Client: The target is dynein light chain Tctex-type 1 from Spirotrichea: MENMDDDMDFNSEQVQKVAQQAVELVVGSDNIVYQKDKVNQWCQQIIETCIKDLAKLQKPFKYAVTCIITQNNGSGLQTAATAYWETKKDGLISVQLGSATFYCIVTIFAMSI

The starting design is an antibody Fv: VH: QVQLQESGPGLVKPSETLSLTCTVSGFSITRSAWHWVRQAPGKGLEWLGVIEGAEYAAYNTPFTSRLTISVDTSKNQFSLKLSSVTAADTAVYYCARTSGSYFDHWGQGTLVTVSS VL: EIVLTQSPDFQSVTPKEKVTITCRASQSNYGLLHWYQQKPDQSPKLLIKHADTLESGIPSRFSGSGSGTDFTLTINSLEAEDAATYYCQQKFFAYVTFGQGTKLEIK

Predicted complex (target, then binder):
Amino acid sequence: MENMDDDMDFNSEQVQKVAQQAVELVVGSDNIVYQKDKVNQWCQQIIETCIKDLAKLQKPFKYAVTCIITQNNGSGLQTAATAYWETKKDGLISVQLGSATFYCIVTIFAMSI
Amino acid sequence: QVQLQESGPGLVKPSETLSLTCTVSGFSITRSAWHWVRQAPGKGLEWLGVIEGAEYAAYNTPFTSRLTISVDTSKNQFSLKLSSVTAADTAVYYCARTSGSYFDHWGQGTLVTVSS
Amino acid sequence: EIVLTQSPDFQSVTPKEKVTITCRASQSNYGLLHWYQQKPDQSPKLLIKHADTLESGIPSRFSGSGSGTDFTLTINSLEAEDAATYYCQQKFFAYVTFGQGTKLEIK
């Protein structure tokens, strides 16, 4: 019987779409302007949405999700991430979205079980 | 139910300032993002700029020296001023709203002709 | 700035045939690509959001696909009322760009 593990492999574009949709769901509607008192809640909602939607993929991965929201005030922000893992099986993605007033950076690590 | 309606003069002389107002009903202008988009006769859509949260404006690069977008929160309106117009500024002007990254509401559009 | 390039600029098509319009982005935009229909003397109308999600009230003969930098709008079994100009659009931070448009005519 042939092994069909390719359908269960990490798909970076699929995971990027999960992150993008989570950000638009939480901050795309009415939450267009940076609000210091709201951004912690927005981060939590984005992370929870990502985890829920990643679980729906029913793939054999553990996921770690981080979310950064900061003011877009001209200071510039650079982030980087890596991991010591199974480079042929594991993966990560990062998306950077925002508005005139904020950046939102979501990073998702997927680790094969 | 959100509605947008453009208003302003349909004819503007060269070198003068084109001024348009968009009246928003059914939603507060202090929330979301409000845009101006234009379309020259027979041409494609051209994004001009946005005002977010009634405070933060961003403009398409060719227009940064001539374009101002502003808000009157008491009237729930946002406005466009485009200075030093030429015949190349003749277009249908739309106001529009984005929800996240896509436009979900558009005004009907108003034709502005720049002619002497 | 993300430049969107549509193809073709113009297409004349027979009713009931399948039509495919492409949009290529100069860099990846995370699938935040949207499609609009514009008929003469009307405002643009949203068809497809997020590359592949059909807007409520839009006929199922419209579909979208694509990822990365290459995106496709498909009209299955074209109808006469589909004669219009079609635009792709993206937003990166505050800045919006549109494709140059694809005009469809019915023969």

How does it sit?

Consultant: Every structure and binding effect here is a model's prediction, with no assay behind it. H: and L: mark the binder's heavy and light chains, each numbered sequentially, and residues without a prefix belong to the target.

Along a target helix, H:Ser101 and L:His50 hydrogen-bond to Glu24, L:Asp52 forms a salt bridge with Lys17, and L:Ser67 bonds to Glu13. L:Tyr30 and L:Leu32 lie between that helix and the strand carrying Leu97, while L:Phe93 covers Gln96 through Gly98 and Tyr103. H:Glu52, H:Tyr56 and L:Ala94 meet the loop around Ala100.

Client: What happens with H:arginine 31 to glycine, H:alanine 33 to serine, H:tyrosine 56 to histidine and L:valine 96 to proline together?

Consultant: Computed binding goes down. Beforehand, H:Tyr56 rests on Thr101, and the others make little or no target contact. The mutant has no reliable pose, and no single substitution can be blamed.

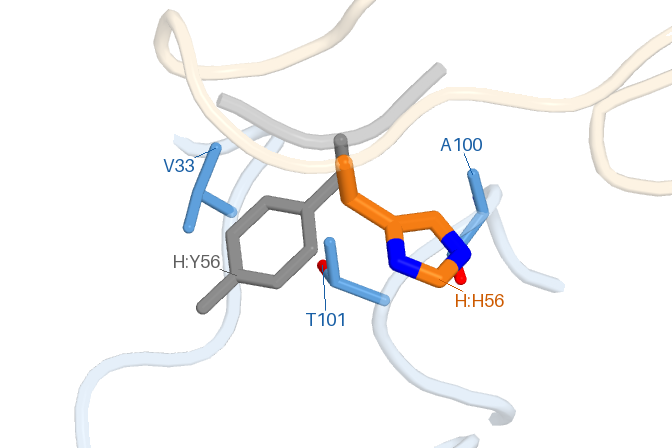
H:tyrosine 56 to histidine, with the old side chain gray, the new one orange, and target Val33, Ala100 and Thr101 blue. The close-ups each come from a single predicted structure, whose polar contacts are dashed; a bond that most other predictions lack is treated as absent in the text.

Client: And H:serine 101 to lysine?

Consultant: Computed binding drops sharply. The serine bonds to Glu24 through both backbone and side chain. Lysine offers a complementary charge, but the mutant cannot be placed confidently, so perhaps the site has no room for so long a residue.

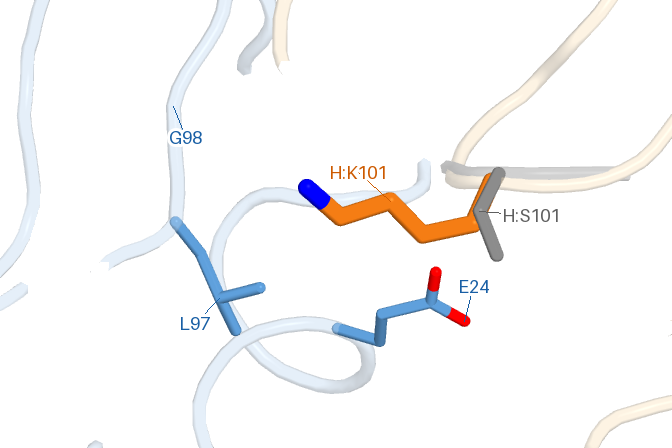
H:serine 101 to lysine, overlaid on the earlier pose beside target Glu24, Leu97 and Gly98.

Client: What about L:histidine 50 to asparagine?

Consultant: That lowers computed binding. The histidine both lies against Glu24 and hydrogen-bonds to it. The shorter asparagine may be unable to do both, though its position is uncertain.

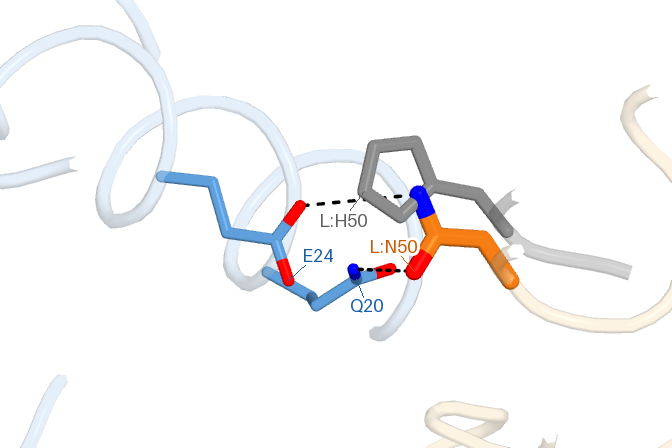
L:histidine 50 to asparagine, with target Gln20 and Glu24.

Client: How does H:tyrosine 56 to tryptophan fare?

Consultant: Computed binding falls. The larger ring may fit poorly where tyrosine meets Thr101, but there is no dependable pose to confirm that.

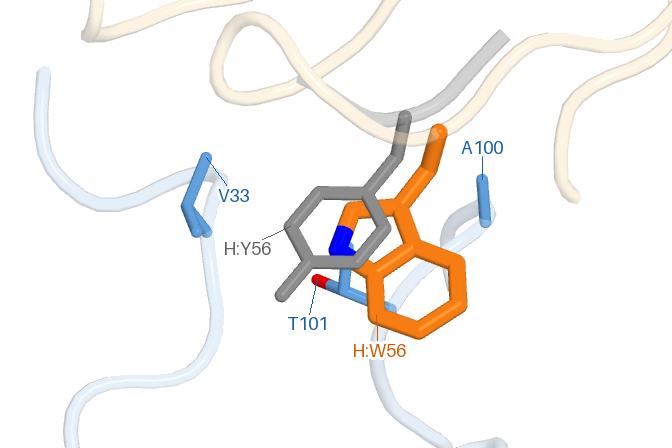
H:tyrosine 56 to tryptophan, near target Val33, Ala100 and Thr101.

Client: Suppose we combine H:serine 99 to glycine, L:tyrosine 30 to phenylalanine, L:aspartate 52 to phenylalanine and L:alanine 94 to leucine?

Consultant: Computed binding goes down, and the pose is unresolved. The mutant gives up the tyrosine hydroxyl that bonds to the Gln96 backbone and the charge that pairs with Lys17, while adding bulk near Ala100. Any of these could contribute.

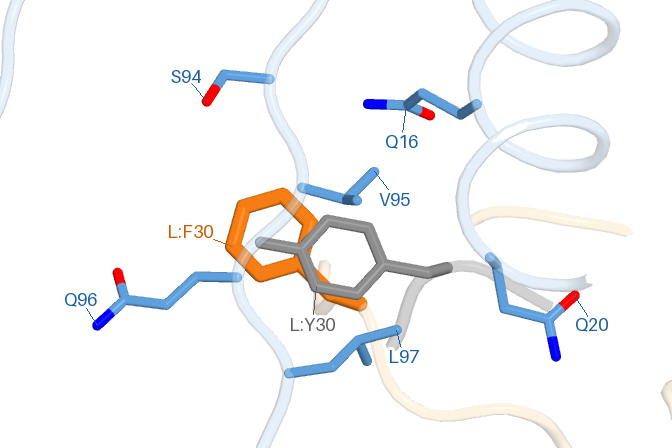
L:tyrosine 30 to phenylalanine, overlaid on the earlier pose near target Gln20, Val95, Gln96 and Leu97.

Client: What does L:tyrosine 30 to isoleucine do?

Consultant: Computed binding rises greatly, and this mutant becomes the running best. Tyrosine lies against Gln20 and the strand from Val95 to Leu97, whereas isoleucine makes a backbone hydrogen bond to Gln20. Elsewhere, L:Leu32 trades Glu24 for Gln21, H:Phe27 leaves Asp30, and H:Glu52 loses its bond to Ser99. The smaller side chain may let the binder settle differently, but the contacts alone don't explain so large a gain.

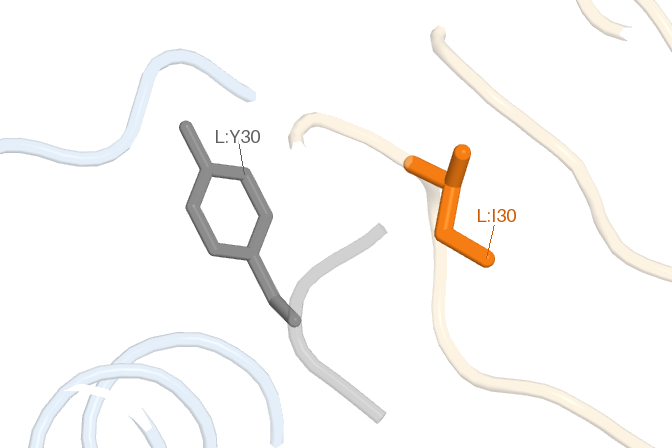
L:tyrosine 30 to isoleucine, with the earlier binder overlaid on the mutant's pose and no target residue near enough to draw.

Client: From there, H:serine 101 to asparagine?

Consultant: Computed binding declines. Asparagine only grazes Glu24 and Leu97, and the serine's hydrogen bonds to Glu24 are gone, although H:Glu52 regains its bond to Ser99. As with lysine, this suggests that a small hydroxyl suits the spot.

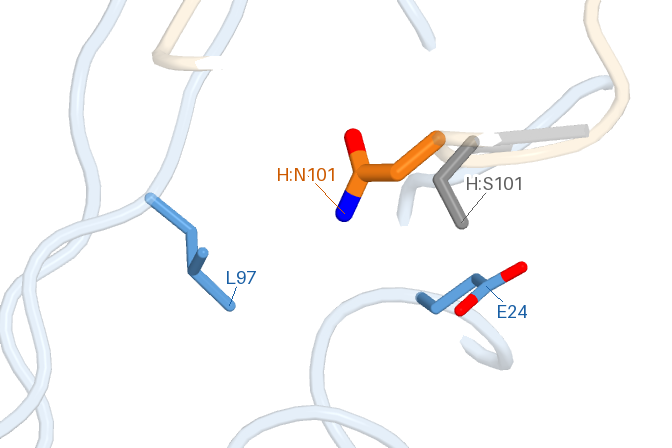
H:serine 101 to asparagine, beside target Glu24 and Leu97.

Client: And L:lysine 91 to tyrosine?

Consultant: Computed binding goes down steeply. Lysine hardly reaches Ile32, while tyrosine bonds to the Gly98 backbone. H:Glu52 and L:Ala94 also pick up Ser99, and L:Leu32 leaves Gln21. These contacts don't account for the loss; the ring's bulk or the missing charge might.

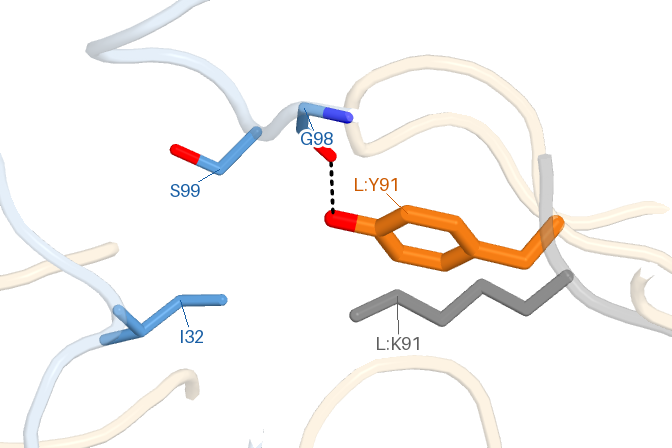
L:lysine 91 to tyrosine, with target Ile32, Gly98 and Ser99.

Client: What about H:glycine 100 to serine, H:serine 101 to valine, L:isoleucine 30 to phenylalanine and L:lysine 91 to arginine?

Consultant: Together they cut computed binding severely, leaving no trustworthy pose. Valine lacks the hydroxyl that bonds to Glu24, and phenylalanine puts a ring back where isoleucine outperforms tyrosine. Both are plausible causes, but neither is isolated.

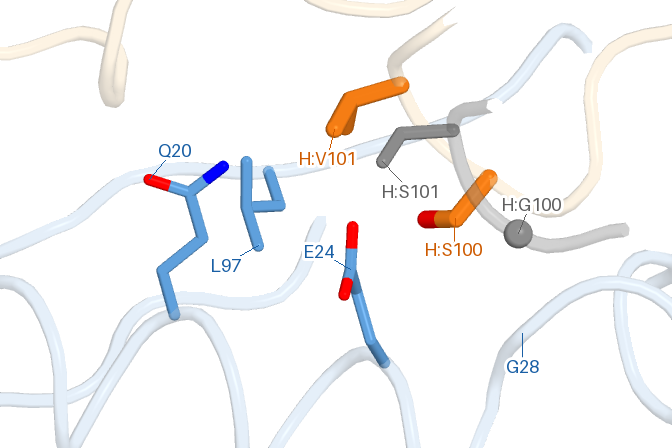
H:glycine 100 to serine and H:serine 101 to valine, near target Gln20, Glu24, Gly28 and Leu97.

Client: How about H:serine 99 to asparagine?

Consultant: Computed binding holds about level, so the serine stays. Either residue merely brushes Glu24 and Ser29, which may explain the tolerance. L:Leu32 regains contact with Glu24 without evident benefit.

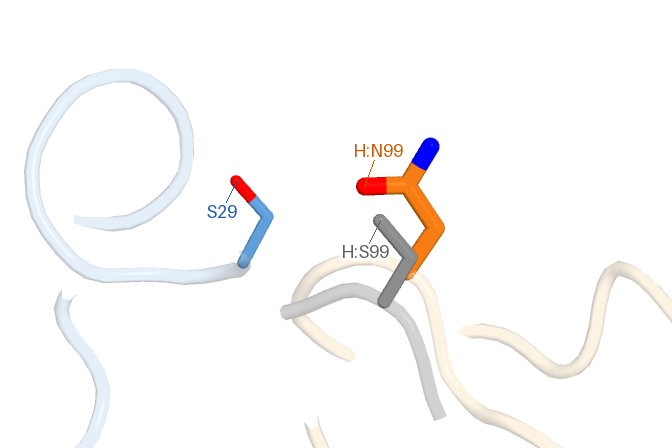
H:serine 99 to asparagine, beside target Ser29.

Client: And L:alanine 51 to serine?

Consultant: There is essentially no change in computed binding. Both side chains sit at the fringe of Lys17, and the added hydroxyl finds no target partner. The running best keeps alanine.

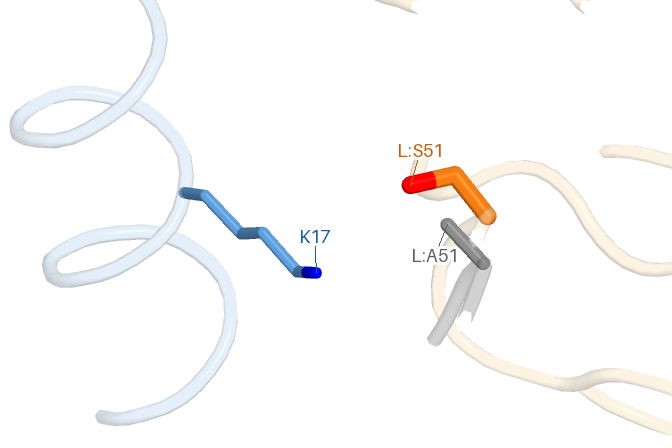
L:alanine 51 to serine, beside target Lys17.

Client: What comes of H:alanine 57 to proline, H:glycine 100 to glutamine, L:asparagine 29 to valine and L:phenylalanine 92 to histidine?

Consultant: Computed binding goes up, and all four substitutions enter the running best. H:Gln100 leans on Glu24, which the glycine only skims. The backbone bond to Gln20 passes from L:Ile30 to L:Val29, and L:Ile30 now nestles against Gln16, Lys17 and Gln20. Meanwhile, L:Leu32 loses its packing against Gln21, as does L:His50 against Glu24. Neither H:Pro57 nor L:His92 touches the target steadily. A closer fit of the light chain's first loop on the helix could explain the gain, but the credit belongs to the group.

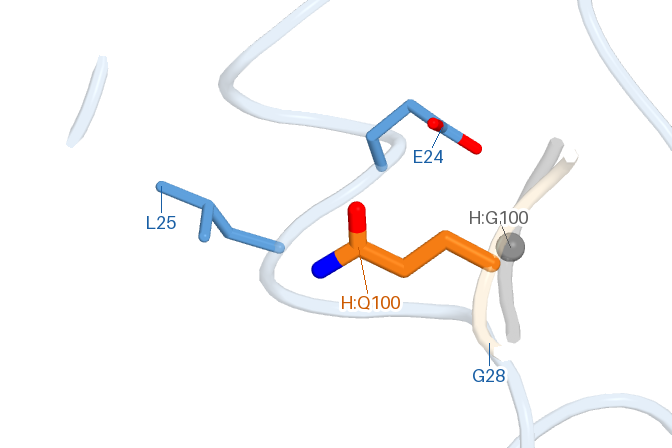
H:glycine 100 to glutamine, with target Glu24, Leu25 and Gly28.

Client: What if we reverse just one, H:glutamine 100 to glycine?

Consultant: Computed binding stays about the same. Packing against Glu24 gives way to a backbone hydrogen bond with Ser29. The glutamine is retained, but the group's gain apparently does not depend on it.

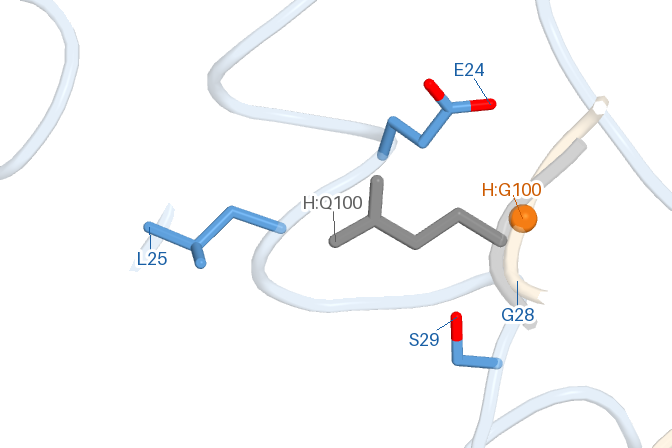
H:glutamine 100 to glycine, near target Glu24, Leu25, Gly28 and Ser29.

Client: And L:glycine 31 to phenylalanine?

Consultant: Computed binding hardly moves. The backbone bond to Gln20 persists, and the ring adds contact with Lys17, Gln20 and Gln21. Covering such polar residues may earn little, and glycine remains in the running best.

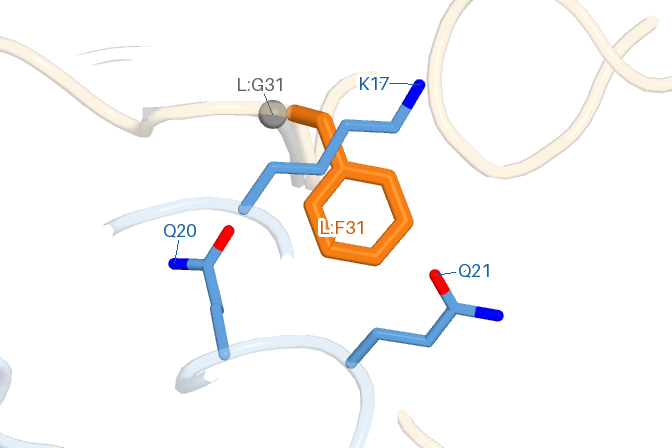
L:glycine 31 to phenylalanine, with target Lys17, Gln20 and Gln21.

Client: What does L:leucine 32 to histidine give?

Consultant: A large fall in computed binding. Leucine lies against Gln20 and Glu24, a helical turn apart. The mutant's placement is uncertain, but a rigid, polar ring probably matches the carbon portions of those side chains less well.

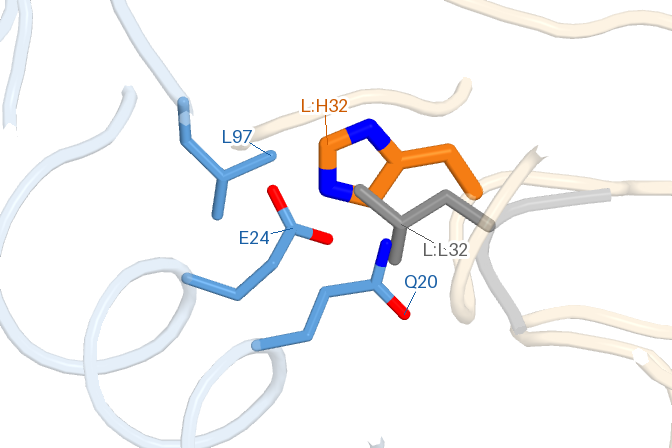
L:leucine 32 to histidine, overlaid on the earlier pose beside target Gln20, Glu24 and Leu97.

Client: How does L:isoleucine 30 to glutamine compare?

Consultant: Computed binding is far lower. Isoleucine fits against Gln16, Lys17, Gln20 and Val95, whereas glutamine makes only glancing contacts. L:Val29 and L:Gly31 lose their backbone bonds to Gln20, and H:Glu52 leaves Ile32. New contacts, including a bond from L:Thr53 to Lys17, fail to compensate. A compact nonpolar side chain seems to seat this whole loop.

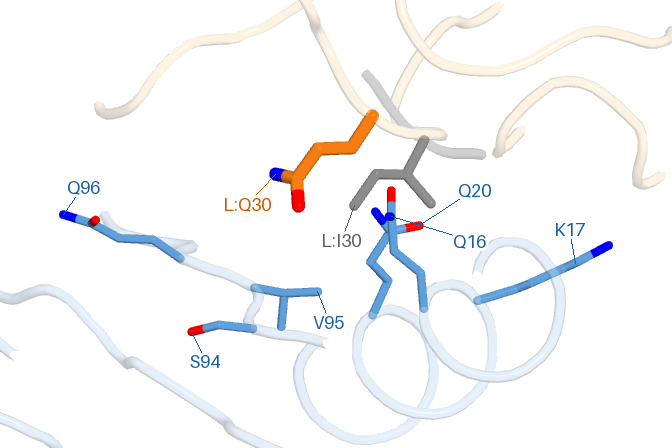
L:isoleucine 30 to glutamine, near target Gln16, Lys17, Gln20 and Val95.

Client: And H:serine 32 to asparagine?

Consultant: Computed binding goes up, making this the running best. The serine's backbone bond to Ser29 disappears, and asparagine only lightly touches Ser29, Asp30 and Ile32. However, H:Arg31 gains a salt bridge with Asp30, and the H:Gln100 backbone bonds to Gly28 and Ser29. The benefit therefore looks indirect, perhaps arising from how the heavy chain's loops sit.

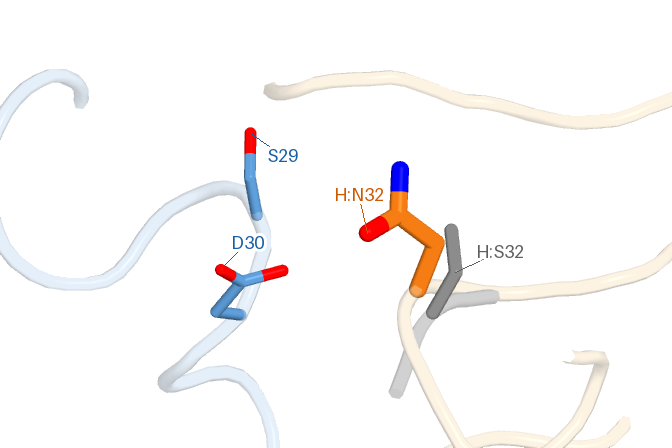
H:serine 32 to asparagine, beside target Ser29 and Asp30.

Client: What about H:arginine 31 to histidine, H:tyrosine 56 to threonine, L:isoleucine 30 to threonine and L:leucine 32 to lysine?

Consultant: Computed binding drops heavily, and no convincing pose emerges. The mutant removes the arginine paired with Asp30, the ring on Val33 and Thr101, and nonpolar side chains on the helix. The result agrees with earlier losses from polar replacements of L:Ile30 and L:Leu32, though the effects cannot be separated.

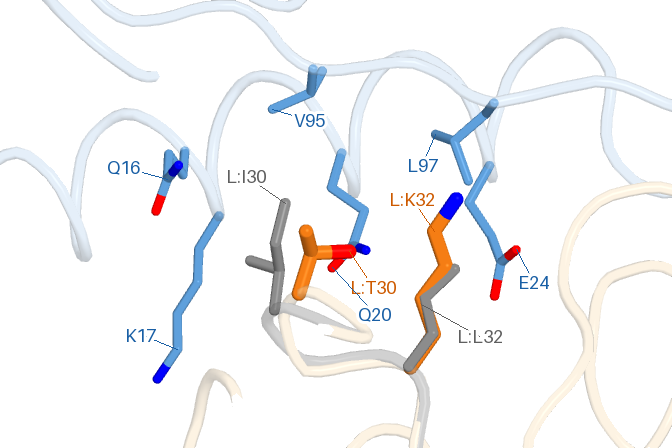
L:isoleucine 30 to threonine and L:leucine 32 to lysine, overlaid on the earlier pose near target Gln16, Lys17, Gln20, Glu24, Val95 and Leu97.

Client: Which design comes out best overall?

Consultant: The one that adds H:Asn32, with this sequence: VH: QVQLQESGPGLVKPSETLSLTCTVSGFSITRNAWHWVRQAPGKGLEWLGVIEGAEYPAYNTPFTSRLTISVDTSKNQFSLKLSSVTAADTAVYYCARTSQSYFDHWGQGTLVTVSS VL: EIVLTQSPDFQSVTPKEKVTITCRASQSVIGLLHWYQQKPDQSPKLLIKHADTLESGIPSRFSGSGSGTDFTLTINSLEAEDAATYYCQQKHFAYVTFGQGTKLEIK

It differs from the start by H:Asn32, H:Pro57, H:Gln100, L:Val29, L:Ile30 and L:His92. Its computed binding is far stronger than the starting design's, and its interface is predicted with confidence.

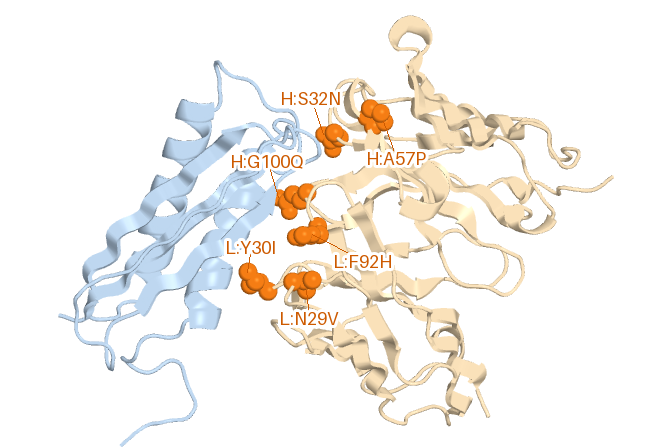
The whole final complex, with the target pale blue, the binder pale orange, and side chains that differ from the start as orange spheres.

Client: So what does this target want from a binder?

Consultant: The predictions favor aliphatic side chains against its helix: isoleucine at L:30 and leucine at L:32, with the neighboring backbone bonding to Gln20. For Glu24, they favor a small hydroxyl at H:101 and histidine at L:50. At the target's loops, they prefer tyrosine over tryptophan at H:56, and asparagine at H:32, which accompanies the salt bridge from H:Arg31 to Asp30. L:Phe93 on the strands and H:Glu52 near Ala100 also carry the modelled interface, though no mutant tests them.

They argue against polar replacements at L:30 or L:32, tyrosine at L:30 or L:91, and larger side chains at H:101. There is some latitude at H:99, H:100, L:31 and L:51, where added contact or an extra polar group leaves computed binding about the same.